# Shaping a minibinder for a Pantoea DinB family protein

Our target is a DinB family protein from Pantoea, or possibly one domain of it. The site is a mostly helical surface, where oily side chains lie among polar and charged ones.

Here is the target: MCRLTTLTLMKHKRWINAGMLTAIKGMNADRDQAERKGMLSLMHHIYTTDIGERASLTGGMHEYTALHSGRIPEAAALAMSMADCCRWHVDCLRHLSTDELDLQVPYRRADGKMTQSTAVLLAQVSEHDT

And here is our 77-residue starting binder: MTLEEYLAELREAAANGASAREFARILAQLLRIYRRDPEARDRIEEVIEEMERSDSEDVASAARLYRYYFREMERLQ

Modelled complex:
Amino acid sequence: MCRLTTLTLMKHKRWINAGMLTAIKGMNADRDQAERKGMLSLMHHIYTTDIGERASLTGGMHEYTALHSGRIPEAAALAMSMADCCRWHVDCLRHLSTDELDLQVPYRRADGKMTQSTAVLLAQVSEHDT
Amino acid sequence: MTLEEYLAELREAAANGASAREFARILAQLLRIYRRDPEARDRIEEVIEEMERSDSEDVASAARLYRYYFREMERLQ
Repeated sequence: MCRLTTLTLMKHKRWINAGMLTAIKGMNADRDQAERKGMLSLMHHIYTTDIGERASLTGGMHEYTALHSGRIPEAAALAMSMADCCRWHVDCLRHLSTDELDLQVPYRRADGKMTQSTAVLLAQVSEHDT
Repeated sequence: MTLEEYLAELREAAANGASAREFARILAQLLRIYRRDPEARDRIEEVIEEMERSDSEDVASAARLYRYYFREMERLQ
């Protein structure tokens, strides 16, 4: 995955997240309660995944957190948090040198530490489940 | 709007190089349909596969994000 391709994915992710949260905010909370909650829960899940990757990039450690929190944030607050996180990743990708992108960053999984390049971790924020 | 109208809008957006904002609006509506209507899922995935084969990196990127969001929606159900 090259830098330009990853930037394109992050640009689209930023706009799509904003559009999704705007749509959620426009849903009738009484009539569409279950649907609204389901869509908001999806966006929250995506955010917690992104924040985990950010933690790995900033501290060299990736901490697993519960993906199924019982608390769903308000749509407006989540929209701001997701936009901020995505902006951080875009800035990170734009400003890192080729040498910095090739640096191995430790992250955690169930059986201990492993390493991954900064470029791969940034690509995972923009692309998942491949 | 109906499923087929949203899919036509998605194809038109893909063909005309629409902005990521326009794709986001369409995605939000397609996710609502996808969650509620299992028969719509195959139709939506067919169009997403079509977009993924686009020569436009913007369109292919949007398709990958649509697929990711649809799969995460299924996983949470």

The binder lays its second and fourth helices against the site, which includes the target's Trp15, Ile16, Met20, Met39, Leu42 and Ile46. Every structure and outcome here is computed, so each verdict comes from a modelled interface rather than an experiment.

All mutations are in the binder. We compare each mutant with the parent sequence, meaning the best design so far, and the parent stays unless the mutant improves on it.

## Arginine in place of Glu57, asparagine in place of Tyr68

The predicted effect is strongly negative. In the parent, Glu57 rests against the target's Thr8, and Tyr68 against its Ile46 and His128. The mutant has no reliable placement, so we cannot read new contacts. Losing the aromatic ring may matter, but so may reversing the charge.

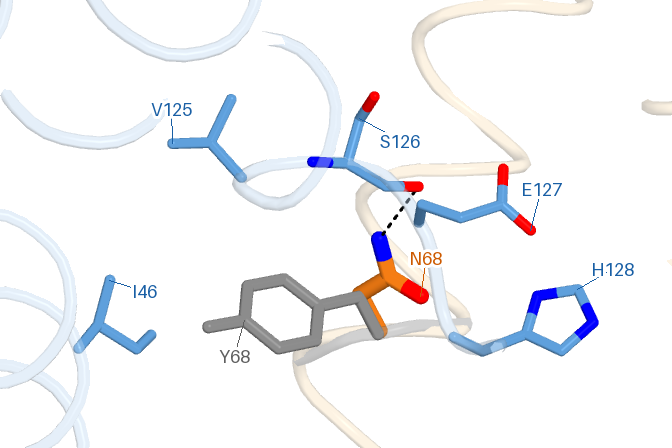
Asparagine in place of Tyr68 near target Ile46 and His128, with the old side chain gray, the new one orange and target residues blue. Each close-up shows one of several predicted models, with close polar atoms joined by dashes; the text counts only contacts that most of the models share.

## Lysine in place of Arg32, lysine in place of Tyr69

The calculation heavily disfavors this pair, and cannot settle on a binding position. Arg32 forms a salt bridge with the target's Glu35, which lysine could in principle keep. Tyr69 lies against the target's Ile16, Met43 and Ile46 and hydrogen-bonds to Asn17. Putting a charge into that oily patch seems the likelier problem.

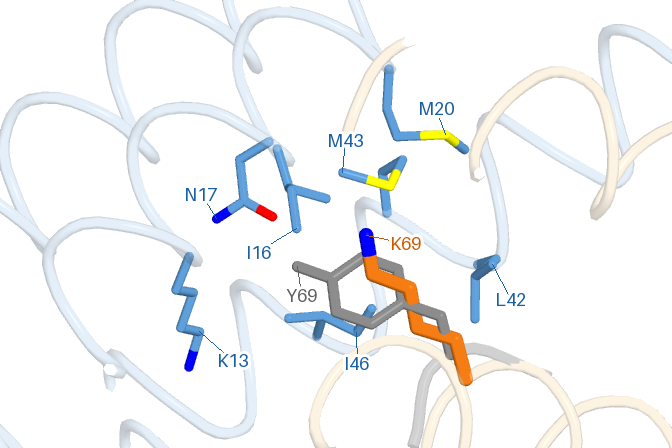
Lysine in place of Tyr69, laid onto the parent's pose, near target Ile16, Asn17, Met43 and Ile46.

## Glutamine in place of Arg36, methionine in place of Arg75

This mutant is computed to be unfavorable. Neutral Gln36 makes a hydrogen bond to the target's Glu35 where arginine made a salt bridge, and the binder's Arg32 loses its bridge too. Weaker charge pairing could explain the result, though position 75 may contribute despite having no lasting contact.

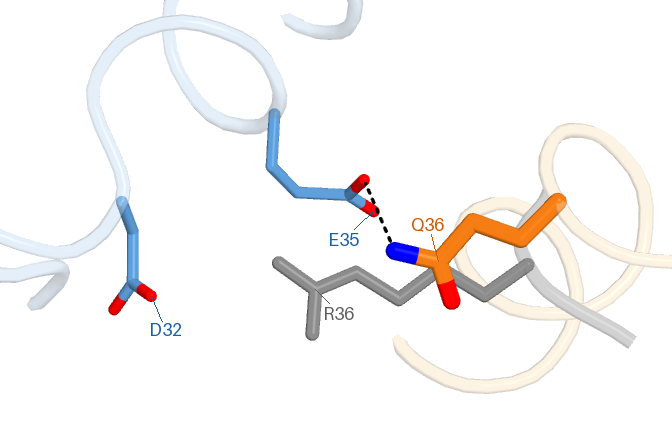
Glutamine in place of Arg36, beside target Asp32 and Glu35.

## Glutamate in place of Arg21, glutamine in place of Glu72

Here the predicted effect is neutral. Position 21 lets go of the target's Trp15. Gln72 keeps the hydrogen bond to the target's His45, touches Ile46, and removes a negative charge near Asp129. Gains and losses may cancel, or both may be small.

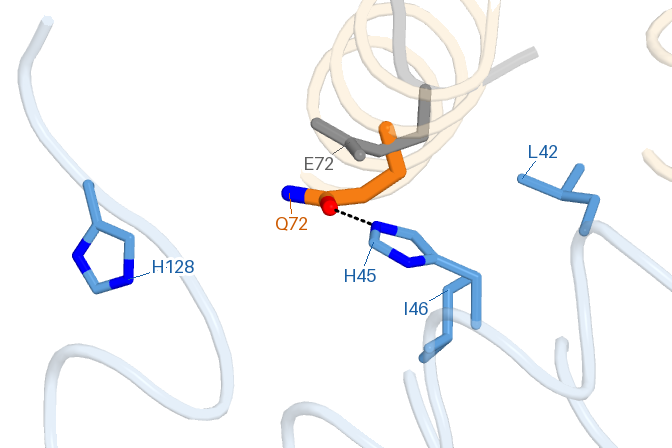
Glutamine in place of Glu72, near target His45 and Ile46.

## Lysine in place of Arg21, Arg35 and Arg75

The calculation is indifferent to these swaps, which all preserve charge. Lys21 loses the contact with the target's Trp15, while positions 35 and 75 have little contact before or after. Apparently none needs arginine in particular.

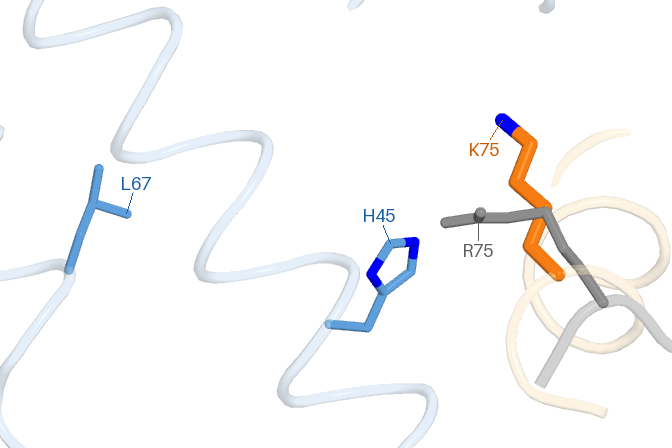
Lysine in place of Arg75, with target His45 and Leu67.

## Serine in place of Ala62, histidine in place of Glu72

Together these have a negative predicted effect. Ser62, like alanine, only grazes the target's His12. His72 keeps the hydrogen bond to the target's His45 and adds packing with Ile46 and Thr49. Elsewhere, contacts with the target's Thr8, His12 and His128 drop away as others form, leaving no clear cause.

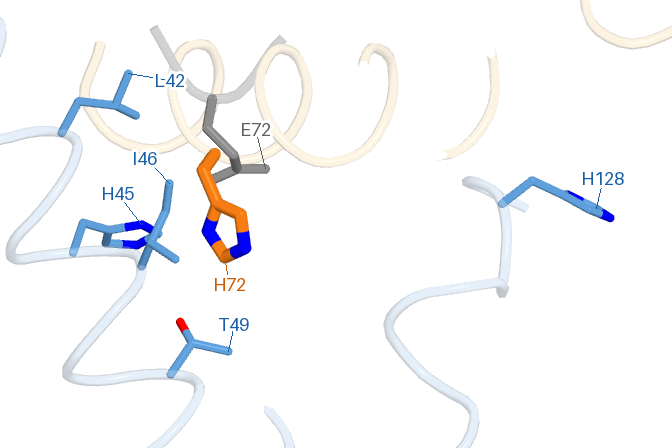
Histidine in place of Glu72, near target His45, Ile46 and Thr49.

## Lysine in place of Arg35, glutamine in place of Glu72, methionine in place of Arg75

This combination is disfavored by the calculation. Gln72 still hydrogen-bonds to the target's His45, and Lys35 stays peripheral. Both appeared in neutral mutants, whereas Met75 now appears in another unfavorable one. That casts suspicion on methionine, but it has no stable target contact to tell us why.

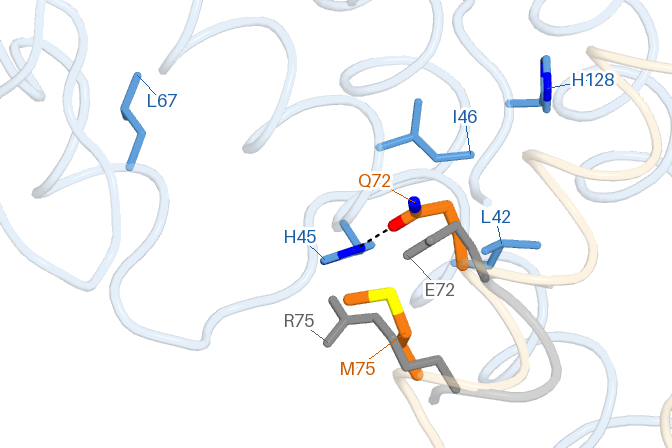
Glutamine in place of Glu72 and methionine in place of Arg75, with target Leu42, His45 and Ile46.

## Glutamate in place of Arg21, isoleucine in place of Ala28

The predicted effect is strongly positive, and this becomes the parent sequence. Ala28 hardly reaches the target's Met20 and Met39, while the larger, branched isoleucine packs against both. Glu21 moves from the target's Trp15 to Thr22, and the binder's Phe23 settles against Trp15 and Ile16.

Since Glu21 appeared in a neutral mutant, filling the hydrophobic gap is the more plausible explanation, although isoleucine is never tested alone.

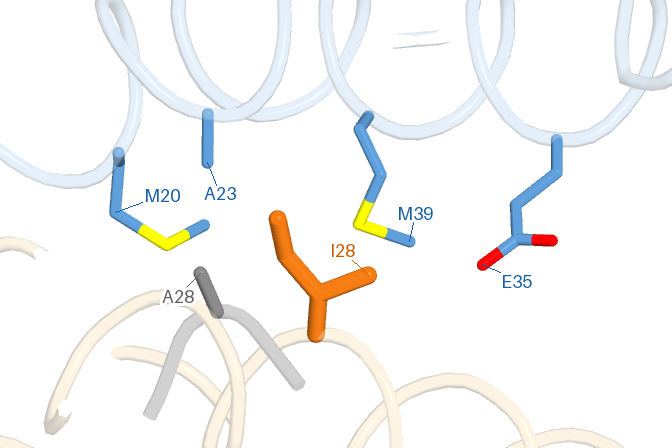
Isoleucine in place of Ala28, near target Met20, Ala23 and Met39.

## Leucine in place of Arg32, tyrosine in place of Met73

These mutations are computed to be favorable, and we carry both forward. In this parent, Arg32 only brushes the target's Glu35, so there is no salt bridge to lose, and leucine packs against that residue. Tyr73 keeps methionine's contact with the target's Leu42 and extends to Met39. Either may help by covering more nonpolar surface.

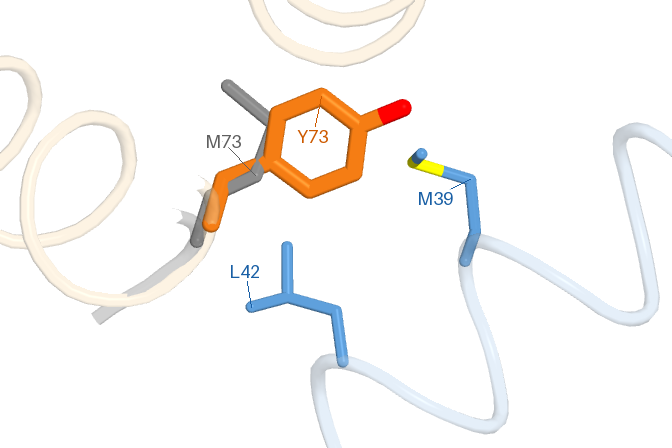
Tyrosine in place of Met73, beside target Met39 and Leu42.

## Leucine in place of Ala24, threonine in place of Ser61

The calculation strongly disfavors this mutant and finds no dependable pose. Ala24 sits against the target's Gly19 and Met20, where the helices approach closely, so leucine may not fit. Ser61 only skims the target's His12, though we cannot rule out a cost from threonine.

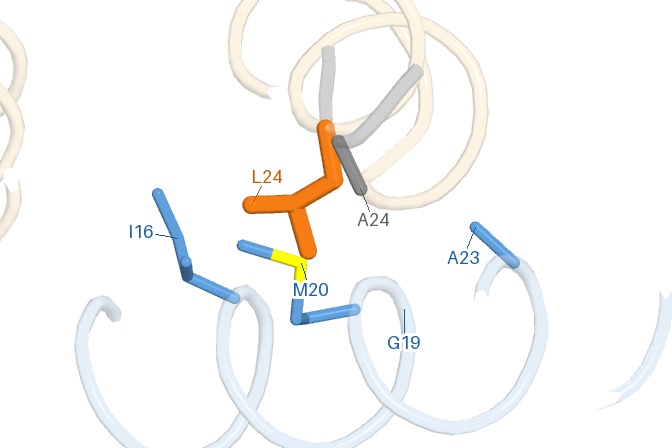
Leucine in place of Ala24, facing target Gly19 and Met20.

## Methionine in place of Ala18, lysine in place of Leu65

We see essentially no predicted change. Position 18 remains at the fringe of the target's Trp15. Lys65 gives up leucine's packing against the target's His12 and Lys13, but the binder shifts, and its Arg36 forms a salt bridge with the target's Asp32. The rearrangement may compensate.

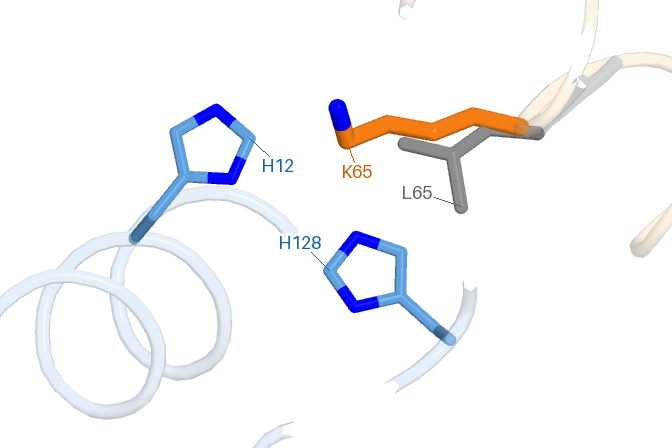
Lysine in place of Leu65, with the parent laid onto the new pose, near target His12 and His128.

## Glycine in place of Ala20, phenylalanine in place of Leu65, lysine in place of Arg71

This trio is computed to be highly unfavorable. Phe65 adds contacts with the target's Ile16 and His128, and Lys71 hydrogen-bonds to the backbone of its Thr130. However, Gly20 loses alanine's packing against the target's Trp15, and the binder's Tyr69, Glu72 and Leu76 each lose a contact. The ring may disturb its neighbors, or glycine may loosen the helix.

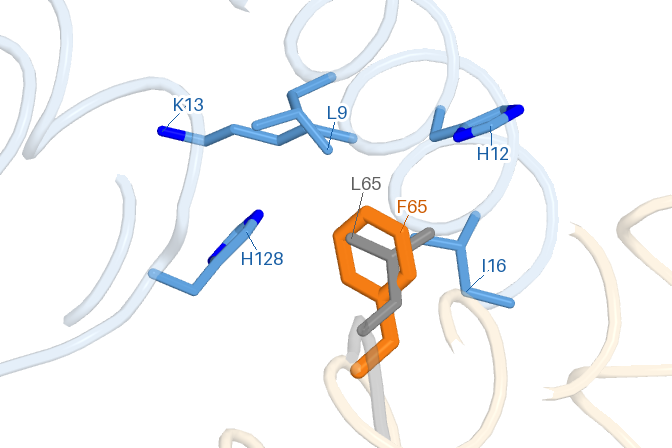
Phenylalanine in place of Leu65, among target His12, Lys13, Ile16 and His128.

## Histidine in place of Arg75, tyrosine in place of Leu76

The calculation has no real preference here. His75 stays at the rim. Tyr76 gains a hydrogen bond to the target's Ser41 and keeps packing against His45, but loses leucine's contact with Leu42, which looks like an even exchange.

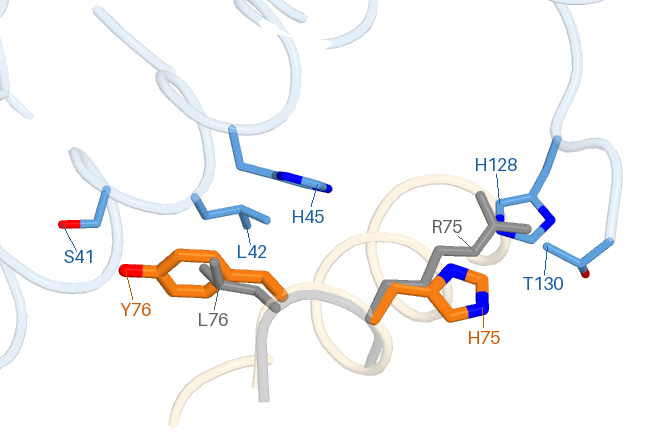
Tyrosine in place of Leu76 and histidine in place of Arg75, near target Ser41, Leu42, His45 and His128.

## Arginine in place of Ala18, aspartate in place of Ser19, glycine in place of Ala24

This set is favored by the calculation and becomes the parent sequence. The loop residues 18 and 19 still scarcely meet the target's Trp15, and Gly24 touches its Gly19 and Met20 more lightly than alanine does. Meanwhile, the binder's Leu31 gains the target's Leu42 and Leu32 gains its Met39, though some other contacts go.

Glycine may let the helix reseat, and aspartate can stabilize the start of a helix. We cannot separate these contributions.

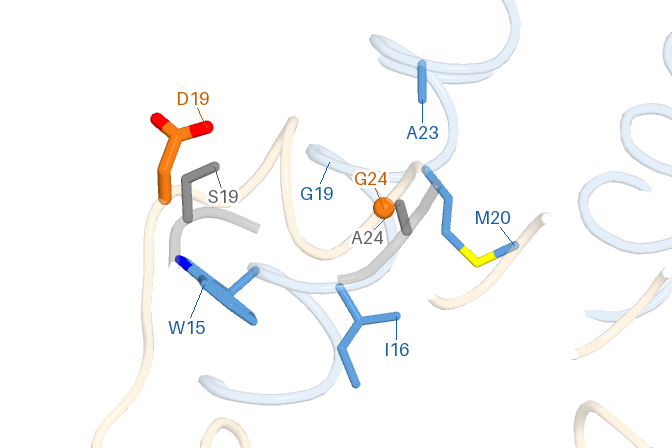
Glycine in place of Ala24 and aspartate in place of Ser19, near target Trp15, Gly19 and Met20.

## Proline in place of Ala20, valine in place of Arg35, asparagine in place of Asp58

The predicted effect is negligible. Pro20 preserves the packing against the target's Trp15, and proline is often tolerated at a helix's start. Val35 makes no lasting contact, and Asn58, like aspartate, just grazes the target's Thr5 and Thr8.

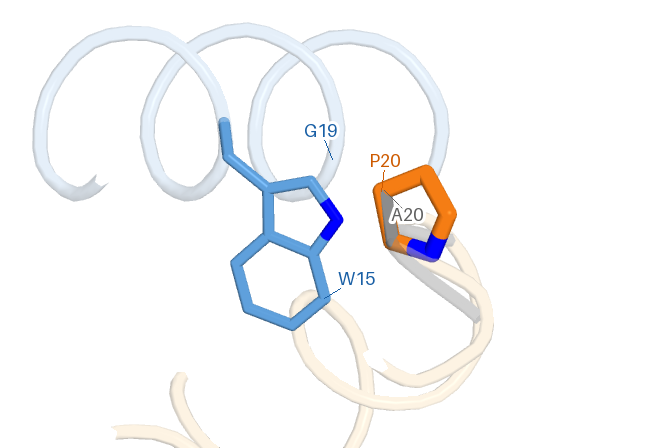
Proline in place of Ala20, beside target Trp15 and Gly19.

## Asparagine in place of Asp58, phenylalanine in place of Ser61 and Tyr69

This time the predicted effect is sharply negative. Asn58 remains marginal, and position 61 moves from the target's Leu9 to His12 and Thr130. Phe69 still finds oily partners, but without a hydroxyl it cannot hydrogen-bond to the target's Asn17. The binder's Ile28 and Leu32 also lose the target's Met39, and Leu31 loses its Leu42.

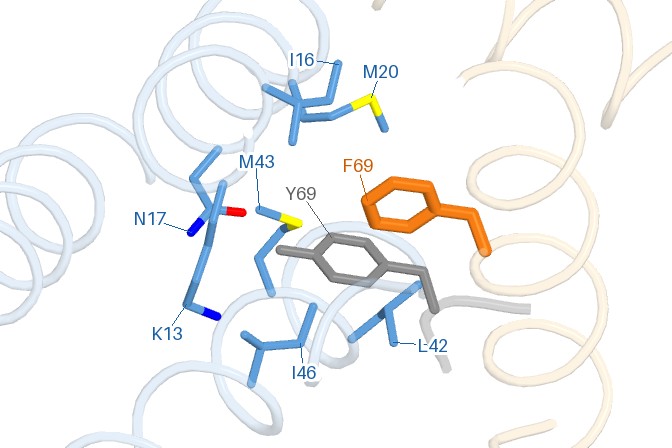
Phenylalanine in place of Tyr69, among target Ile16, Asn17, Met20, Leu42 and Met43.

## Asparagine in place of Asp58, phenylalanine in place of Ser61

The computed outcome is level with the parent. Phe61 keeps the target's Leu9 and adds Met1 and Thr5, while Asn58 stays at the edge.

Only Tyr69 distinguishes this mutant from the previous one, so in this background the large predicted loss traces to removing its hydroxyl. The bond to the target's Asn17 probably helps position the binder.

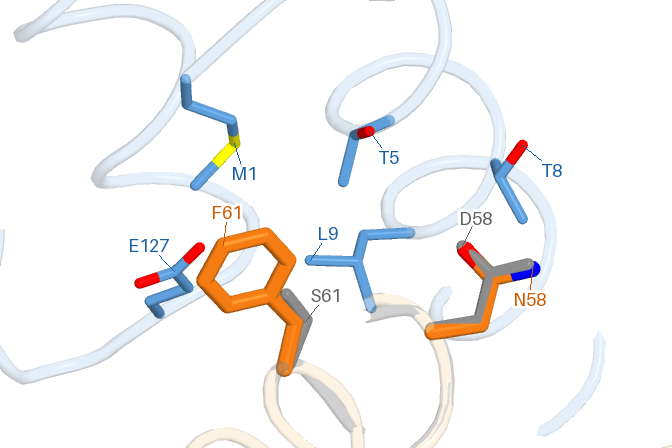
Phenylalanine in place of Ser61 and asparagine in place of Asp58, near target Met1, Thr5, Thr8 and Leu9.

## What this target wants from a binder

The best design carries Arg18, Asp19, Glu21, Gly24, Ile28, Leu32 and Tyr73. It is strongly favored over the start, and its interface is confidently predicted.

Its sequence is: MTLEEYLAELREAAANGRDAEEFGRILIQLLLIYRRDPEARDRIEEVIEEMERSDSEDVASAARLYRYYFREYERLQ

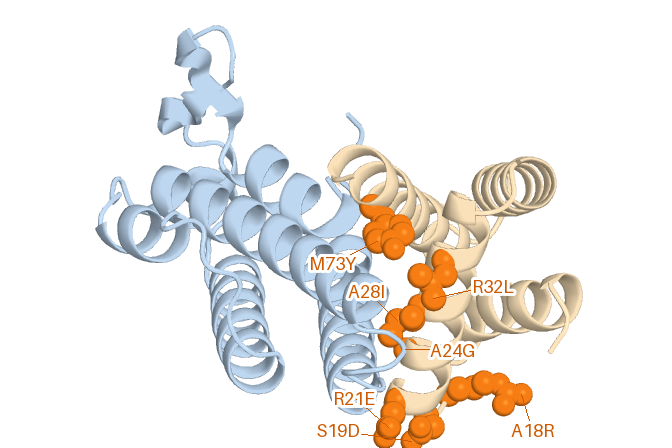
The final complex, with the target pale blue, the binder pale orange and side chains that differ from the start as orange spheres.

The predictions favor hydrophobic coverage around the target's Met39 and Leu42, supplied by the binder's Ile28, Leu31, Leu32 and Tyr73. They favor tyrosine at binder position 69, combining a ring against the target's Met20 and Ile46 with a hydrogen bond to Asn17. Less certainly, they favor small residues at position 24 and a compact nonpolar one at position 20, against the target's Trp15.

Around this core, the binder's Tyr68 rests against the target's Ile46 and His128, Glu72 hydrogen-bonds to its His45, and Arg36 pairs with its Glu35. Binder positions 35 and 58 look more forgiving.

The predictions warn against removing the Tyr69 hydroxyl and, from combined mutations only, against bulk at 24, glycine at 20, phenylalanine at 65, asparagine at 68 and methionine at 75. Extra contacts alone do not ensure a predicted gain, especially when packing elsewhere gives way.